Biochemist: The target is the microcompartment protein PduM, with this sequence: IRSLLCHYASLRIVQVDFPLLEQLAGQRALAAAGCALHEAMAWGVRVQLTLLPALLPALAVKKLARLPLTFSDPLGQPVRLHAASVLTYADVARFSGGYLVLRRRPIITALAREAAVARHVQLIKQE

The starting design is an 87-residue minibinder: DAKMEFTLTKEPNGDLKAKAKVGDMTLTVYVSASSGDVEVDASKVSKISEDYIPMIILVFLIVSAFVSKEVKEKLKKELIELLKKAQ

The two are predicted to dock like this:
């Protein structure tokens, strides 16, 4: 039964708030919702979280990028996390549309900036 | 061949809507933020295999993680009623 759940289960949560994101990143004590999501991920459930774009600059990119979850905006555009300090052309060129959320103090090459414009990828810097 | 797709939406007014497809069964759980009322609607529940019972329970466990203690009790009662219909 657990193996069936792992292969065929997906969970999408719409309108995730910041306290839940802090719980998942380990920056806040776990409450029931954070515990439930960690358990789902441990079972192999495909967890998808919908985020308002206003939350993107505050994401704990390095910690969230380690978790087996995916992110999108309310319109379904993908939100991708880039945990490495340098953003290169190759990092951007494989995407089209959506968001690429960078860690603090990123190094963004000129070619990466050009690729983001050409492919309509929104680069989001942390504050 | 069990397949479950589950979406949980928190409305701006605080209401929760959970929609799940569990095999051929469609399950909707709605929780009113203002009244705490719980509404459960399920189609084809009498046709599901016993193998799907853990998936139904998972839906309720996840929904319960986002609601108050009083609403958790209402959800538990609704789960029991649904499971009686499934078996």
């Amino acid at each position: 039964i657990r193996s069936l759940l792992c292969h065929y289960a997906s969970l999408r949560i719409v309108q995730v708030d910041f306290p839940l994101l802090e719980q998942l990143a380990g920056q806040r004590a776990l409450a029931a919702a954070g515990c439930a999501l960690h358990e789902a991920m441990a079972w192999g459930v495909r967890v998808q979280l919908t985020l308002l774009p206003a939350l993107l600059p505050a994401l704990a990119v390095k910690k969230l990028a380690r978790l087996p979850l995916t992110f999108s905006d309310p319109l379904g555009q993908p939100v991708r996390l880039h945990a490495a300090s340098v953003l290169t052309y190759a990092d951007v060129a494989r995407f089209s549309g959506g968001y690429l959320v960078l860690r603090r103090r990123p190094i963004i090459t000129a070619l990466a900036r050009e690729a983001a414009v050409a492919r309509h990828v929104q680069l989001i810097k942390q504050e | 061949d069990a397949k479950m797709e589950f979406t949980l939406t928190k409305e701006p007014n605080g209401d929760l809507k959970a929609k799940a497809k569990v095999g051929d069964m469609t399950l909707t759980v709605y929780v009113s933020a203002s009244s705490g009322d719980v509404e459960v609607d399920a189609s084809k529940v009498s046709k599901i295999s016993e193998d799907y019972i853990p998936m139904i329970i998972l839906v309720f466990l996840i929904v319960s993680a986002f609601v108050s203690k009083e609403v958790k009790e209402k959800l538990k009662k609704e789960l029991i009623e649904l499971l009686k219909k499934a078996q």

What does the site look like?

Structural biologist: The binder's first strand pairs with a target strand, through backbone hydrogen bonds from Met4, Phe6 and Leu8 to the target's Tyr8, Ser10, Arg12 and Val14. The binder's first helix covers a hydrophobic surface that includes the target's Leu4, Leu5, Leu11 and Trp43. All structures and binding effects here are computed predictions, not measurements. Each variant is built on, and compared with, the best binder so far, called the reference.

Biochemist: Does Glu81Lys make the association less stable?

Structural biologist: Yes, it is predicted to be less stable. Glu81, in the binder's second helix, has no lasting target contact, and the variant cannot be placed confidently on the target. The contacts don't explain why. The starting design remains the reference.

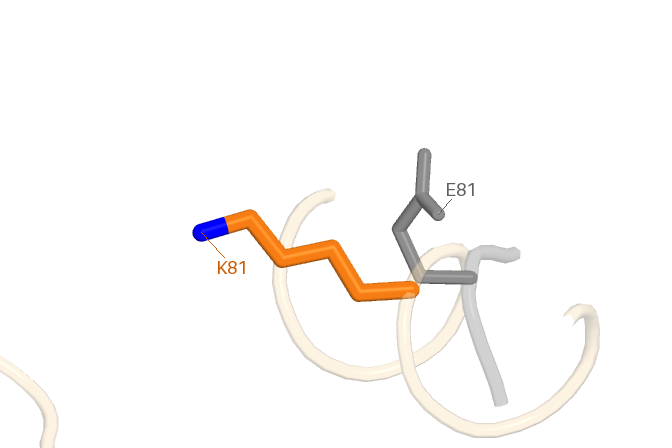
Glu81Lys, with the old side chain gray and the new one orange; target residues, otherwise blue, are too distant to appear. These views use one predicted model apiece and draw its polar contacts as dashes; the text follows the consensus of the predictions, so the two can differ.

Biochemist: What does Tyr52Phe do to target engagement?

Structural biologist: Engagement is predicted to weaken, so Tyr52 stays. Removing this hydroxyl in the binder's first helix leaves no reliable model of the complex. Tyr52 has no steady target partner, so the cause is unclear.

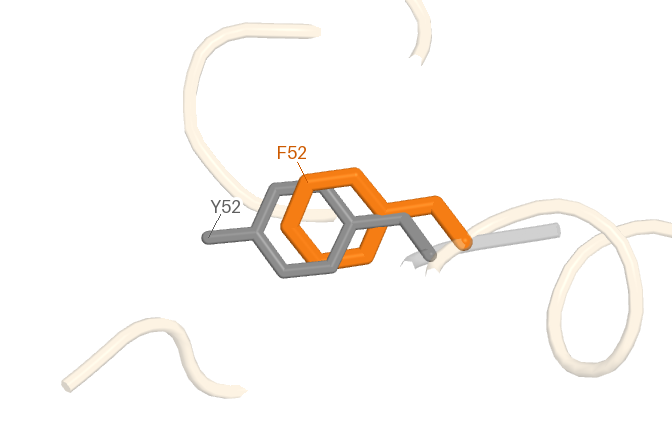
Tyr52Phe, with no target residue near enough to draw.

Biochemist: Are Glu5Asn and Pro54Ala tolerated without loss of affinity?

Structural biologist: Yes, and predicted affinity even improves greatly, making this the reference. Binder position 5 only grazes the target's Ser10 either way, while position 54 shifts from the target's Ile1 to Leu4. The binder's Leu8, Glu50 and Ile57 gain packing on the target's Ile13, Leu4 and Ile1 respectively, though its Leu58 leaves the target's Trp43. Replacing proline may let the helix settle better, but neither substitution is tested alone.

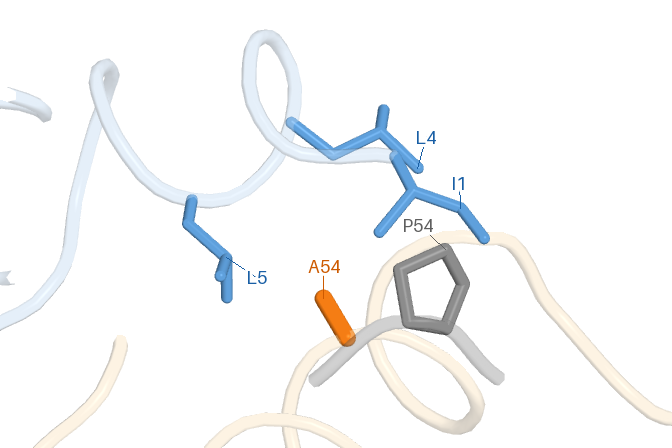
Pro54Ala beside the target's Ile1, Leu4 and Leu5.

Biochemist: In which direction does Leu61Phe shift affinity?

Structural biologist: Upward, by prediction. In the binder's first helix, Leu61 reaches only the target's Trp43, whereas phenylalanine also meets its Ala36 and Glu39. The larger, flat ring probably covers that target helix more fully. This becomes the reference.

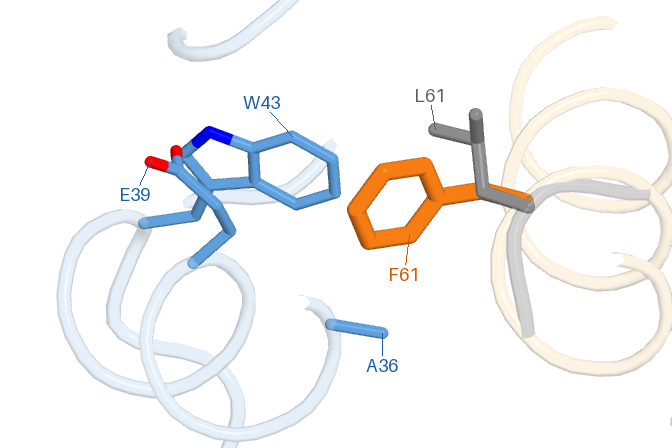
Leu61Phe beside the target's Ala36, Glu39 and Trp43.

Biochemist: What is the expected outcome of Met4Ile with Phe6Lys?

Structural biologist: Greatly diminished binding is expected, and both are dropped. Besides pairing strands, the binder's Met4 and Phe6 rest against the target's Ala9 and Leu11; the variant has no dependable bound arrangement. A charged lysine probably suits that leucine poorly, although the branched isoleucine may also contribute.

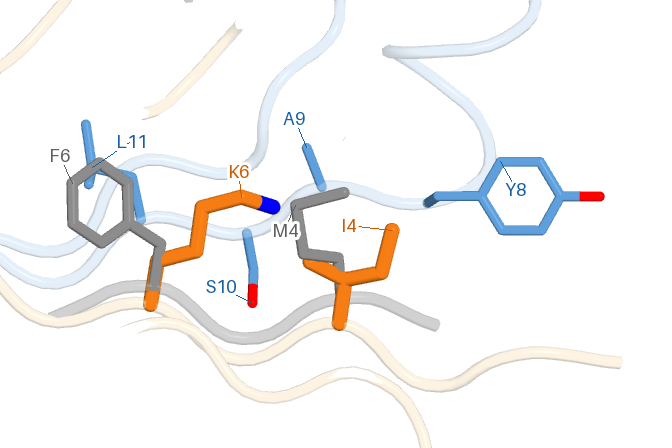
Met4Ile and Phe6Lys with the target's Tyr8, Ala9, Ser10 and Leu11.

Biochemist: Do Asp1Ser and Phe6Leu destabilize the association?

Structural biologist: No, the modelled association becomes more stable, and both carry forward. Leu6 keeps the backbone bonds to the target's Ser10 and Arg12 and the hydrophobic contact with its Leu11. Ser1 gives up aspartate's salt bridge to the target's Arg46 and just brushes its Tyr8. The binder's Ala2 and Lys3 also lose contacts, while Ala54 settles against the target's Leu4 again. Leucine may fit more comfortably, but the contacts don't clearly explain the gain.

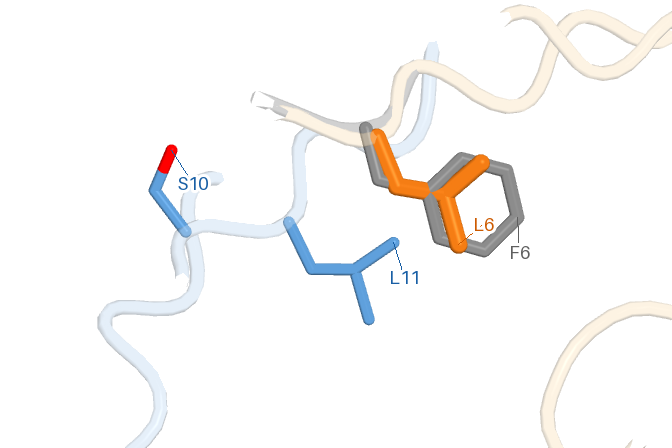
Phe6Leu beside the target's Ser10 and Leu11.

Biochemist: What follows for engagement from Glu50Met?

Structural biologist: Little change is predicted, so the reference stands. Both side chains lie against the target's Leu4, and the more hydrophobic methionine finds no additional partner from this helical position.

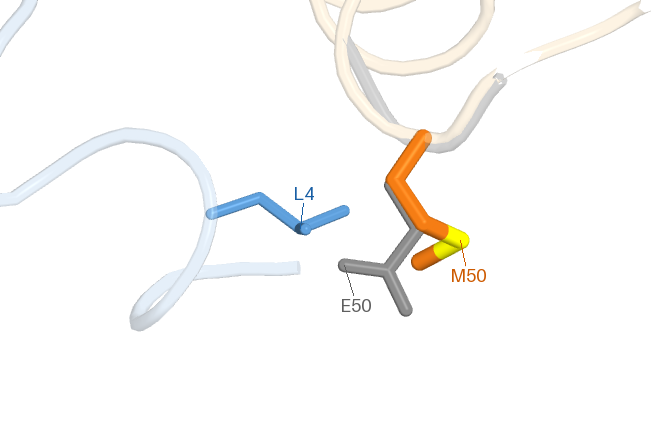
Glu50Met beside the target's Leu4.

Biochemist: Can the binder take Asn5His and Thr7Glu without losing affinity?

Structural biologist: Yes, with predicted affinity about unchanged. On the binder's strand, histidine preserves the hydrogen bond that Asn5 now makes to the target's Ser10. Thr7 hardly reaches the target's Arg12 and Val14, whereas glutamate packs against both and forms a salt bridge with the arginine. The binder's Lys3 gains a backbone bond to the target's Tyr8, but its Leu8 loses the target's Ile13. These changes may cancel; neither substitution is kept.

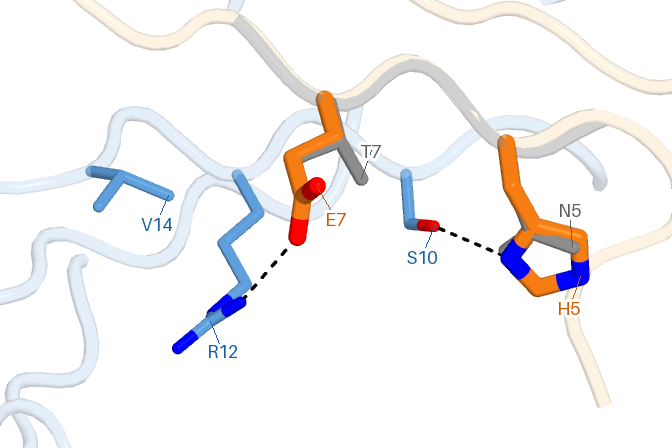
Thr7Glu and Asn5His with the target's Ser10, Arg12 and Val14.

Biochemist: Which way do Lys3Pro and Leu58Phe move affinity?

Structural biologist: Predicted affinity rises, giving a new reference. Binder loop position 3 skims the target's Tyr8 before and after. In the helix, Phe58 retains leucine's contact with the target's Leu5 and adds its Ala9 and Val45. Better filling of that hydrophobic patch is plausible, though proline could share the credit.

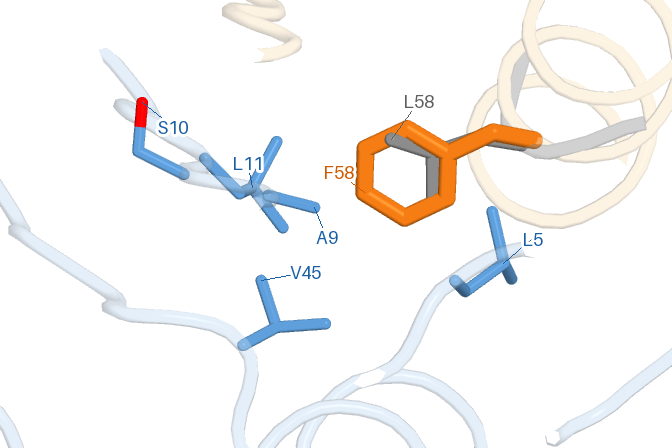
Leu58Phe among the target's Leu5, Ala9, Ser10, Leu11 and Val45.

Biochemist: What should we expect from Thr9Glu with Tyr52Phe?

Structural biologist: Much the same predicted binding, so neither is adopted. Glutamate, like threonine, leans from the binder's strand onto the target's Val14, and binder position 52 has no steady target contact. Tyr52Phe alone fares worse in the starting design, so its effect may depend on context.

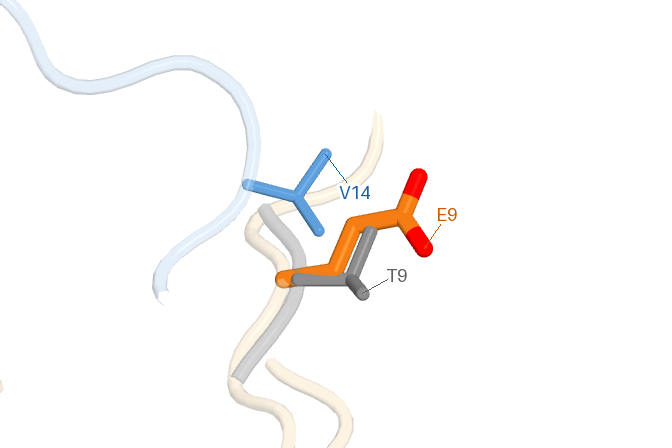
Thr9Glu beside the target's Val14.

Biochemist: Does Phe58Thr make the complex less stable?

Structural biologist: Yes, far less stable in the prediction, so Phe58 stays. The ring spans the target's Leu5, Ala9 and Val45, while threonine scarcely reaches Leu5. This single substitution suggests that the patch needs hydrophobic bulk, which a small polar side chain cannot supply.

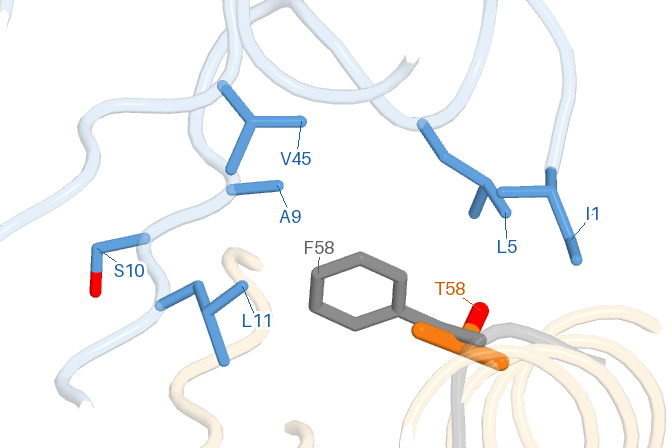
Phe58Thr with target residues including Leu5, Ala9 and Val45.

Biochemist: How do Asn5Asp and Tyr52Phe affect engagement?

Structural biologist: Computed engagement is about the same, and the reference holds. Asp5 still hydrogen-bonds to the target's Ser10, whose hydroxyl apparently accepts several polar partners. Binder position 52 again forms no lasting contact.

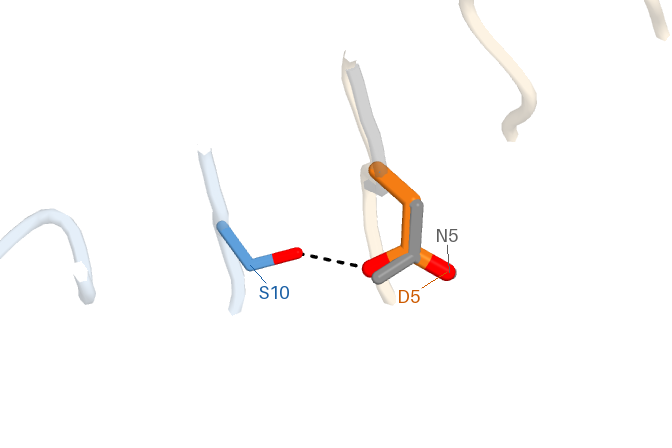
Asn5Asp beside the target's Ser10.

Biochemist: Is Asp51Val tolerated?

Structural biologist: Yes, with predicted affinity essentially unchanged. In the binder's first helix, valine reaches the target's Leu4, where aspartate has no steady partner. Extra coverage of that leucine seems to add little, and Asp51 stays.

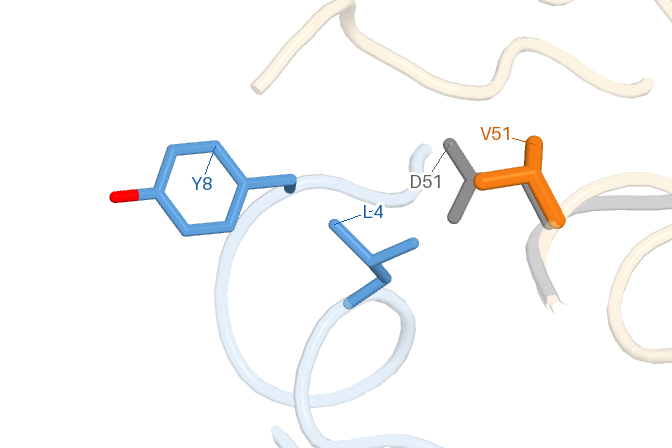
Asp51Val beside the target's Leu4 and Tyr8.

Biochemist: Where do Leu8Ala and Phe61Leu take affinity?

Structural biologist: Sharply downward, by prediction, so both are discarded. The binder's Leu8 makes backbone bonds to the target's Arg12 and Val14, and Phe61 covers the target's Ala36, Glu39 and Trp43. The variant has no convincing placement. Shrinking both side chains probably removes supporting packing, consistent with the earlier preference for phenylalanine at 61, but their shares are unknown.

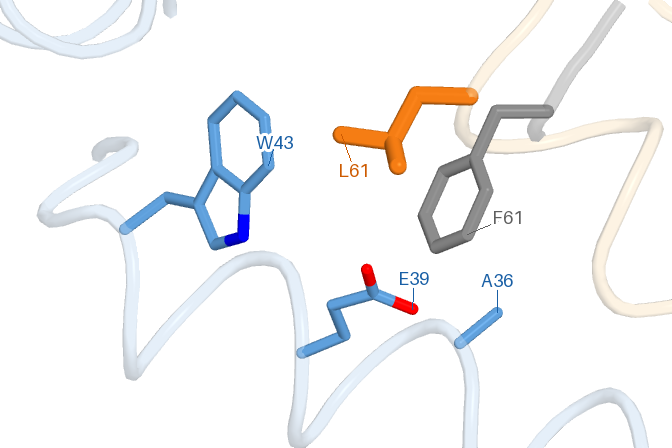
Phe61Leu beside the target's Ala36, Glu39 and Trp43.

Biochemist: What binding outcome is expected for Phe61Gln with Phe66Met?

Structural biologist: Much weaker predicted binding, leaving the reference unchanged. The binder's helix loses two rings, one against the target's Trp43 region and another against its Ile13, Leu20 and Ala33, and the bound arrangement becomes uncertain. Flexible replacements, one polar, may cover these surfaces poorly, though neither can be blamed alone.

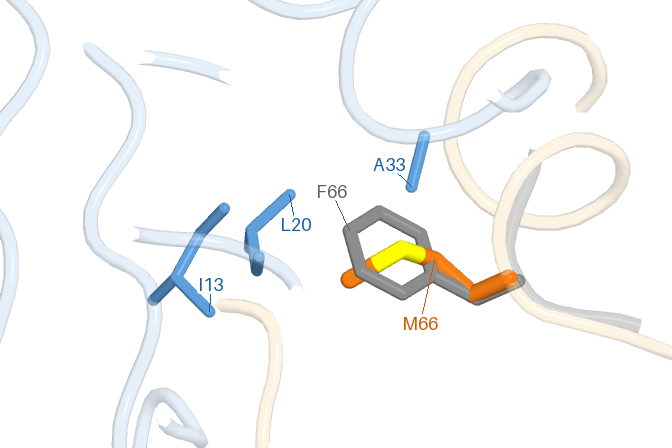
Phe66Met beside the target's Ile13, Leu20 and Ala33.

Biochemist: Do Ser1Ile and Met4Gln make the association less stable?

Structural biologist: Yes, predicted stability falls greatly, and neither is kept. Gln4 preserves the backbone bonds to the target's Tyr8 and Ser10 and packing on its Ala9, but loses methionine's contact with its Leu5. The binder's Ile1 and Phe58 gain packing on the target's Tyr8 and Trp43 respectively. Burying a polar amide may outweigh those gains, although Met4Gln is not isolated.

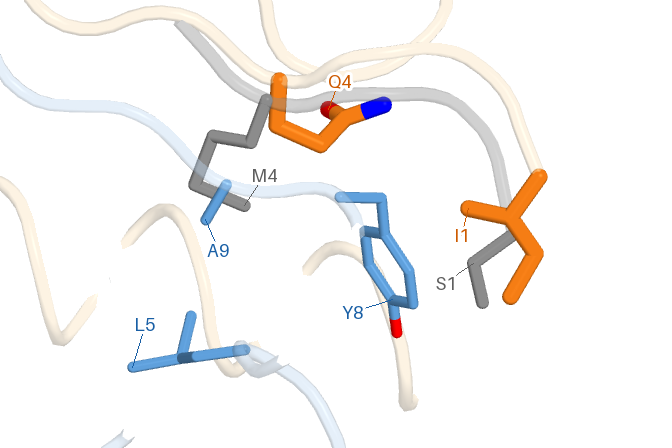
Met4Gln and Ser1Ile with the target's Leu5, Tyr8 and Ala9.

Biochemist: Which design comes out best overall?

Structural biologist: The one carrying Asp1Ser, Lys3Pro, Glu5Asn, Phe6Leu, Pro54Ala, Leu58Phe and Leu61Phe. It is predicted to bind far better than the start, with a confidently modelled interface. Its sequence is: SAPMNLTLTKEPNGDLKAKAKVGDMTLTVYVSASSGDVEVDASKVSKISEDYIAMIIFVFFIVSAFVSKEVKEKLKKELIELLKKAQ

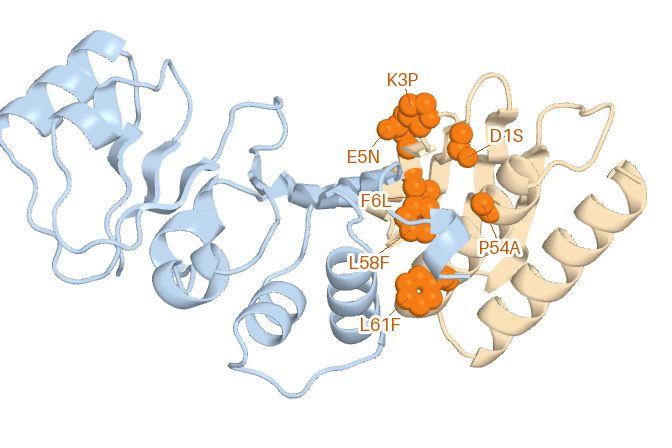
The final complex, with the target pale blue, the binder pale orange and side chains that differ from the start as orange spheres.

Biochemist: So what does this target want from a binder?

Structural biologist: The predictions favor a paired strand beside a hydrophobic helix face. On the binder's strand, Met4, Leu6 and Leu8 supply backbone hydrogen bonds and nonpolar side chains, while position 5 accepts asparagine, histidine or aspartate opposite the target's Ser10.

On the binder's helix, they favor aromatic rings at 58, against the target's Leu5, Ala9 and Val45, and at 61, against its Ala36, Glu39 and Trp43. The binder's Ala54, Ile57, Ile62, Ala65 and Phe66 complete that face.

They argue against shrinking 58 or 61 and, from paired substitutions only, against polar residues at 4 or 6, proline at 54, and trimming 8 or 66. An added salt bridge from position 7, or extra hydrophobicity at 50 or 51, brings no evident predicted benefit.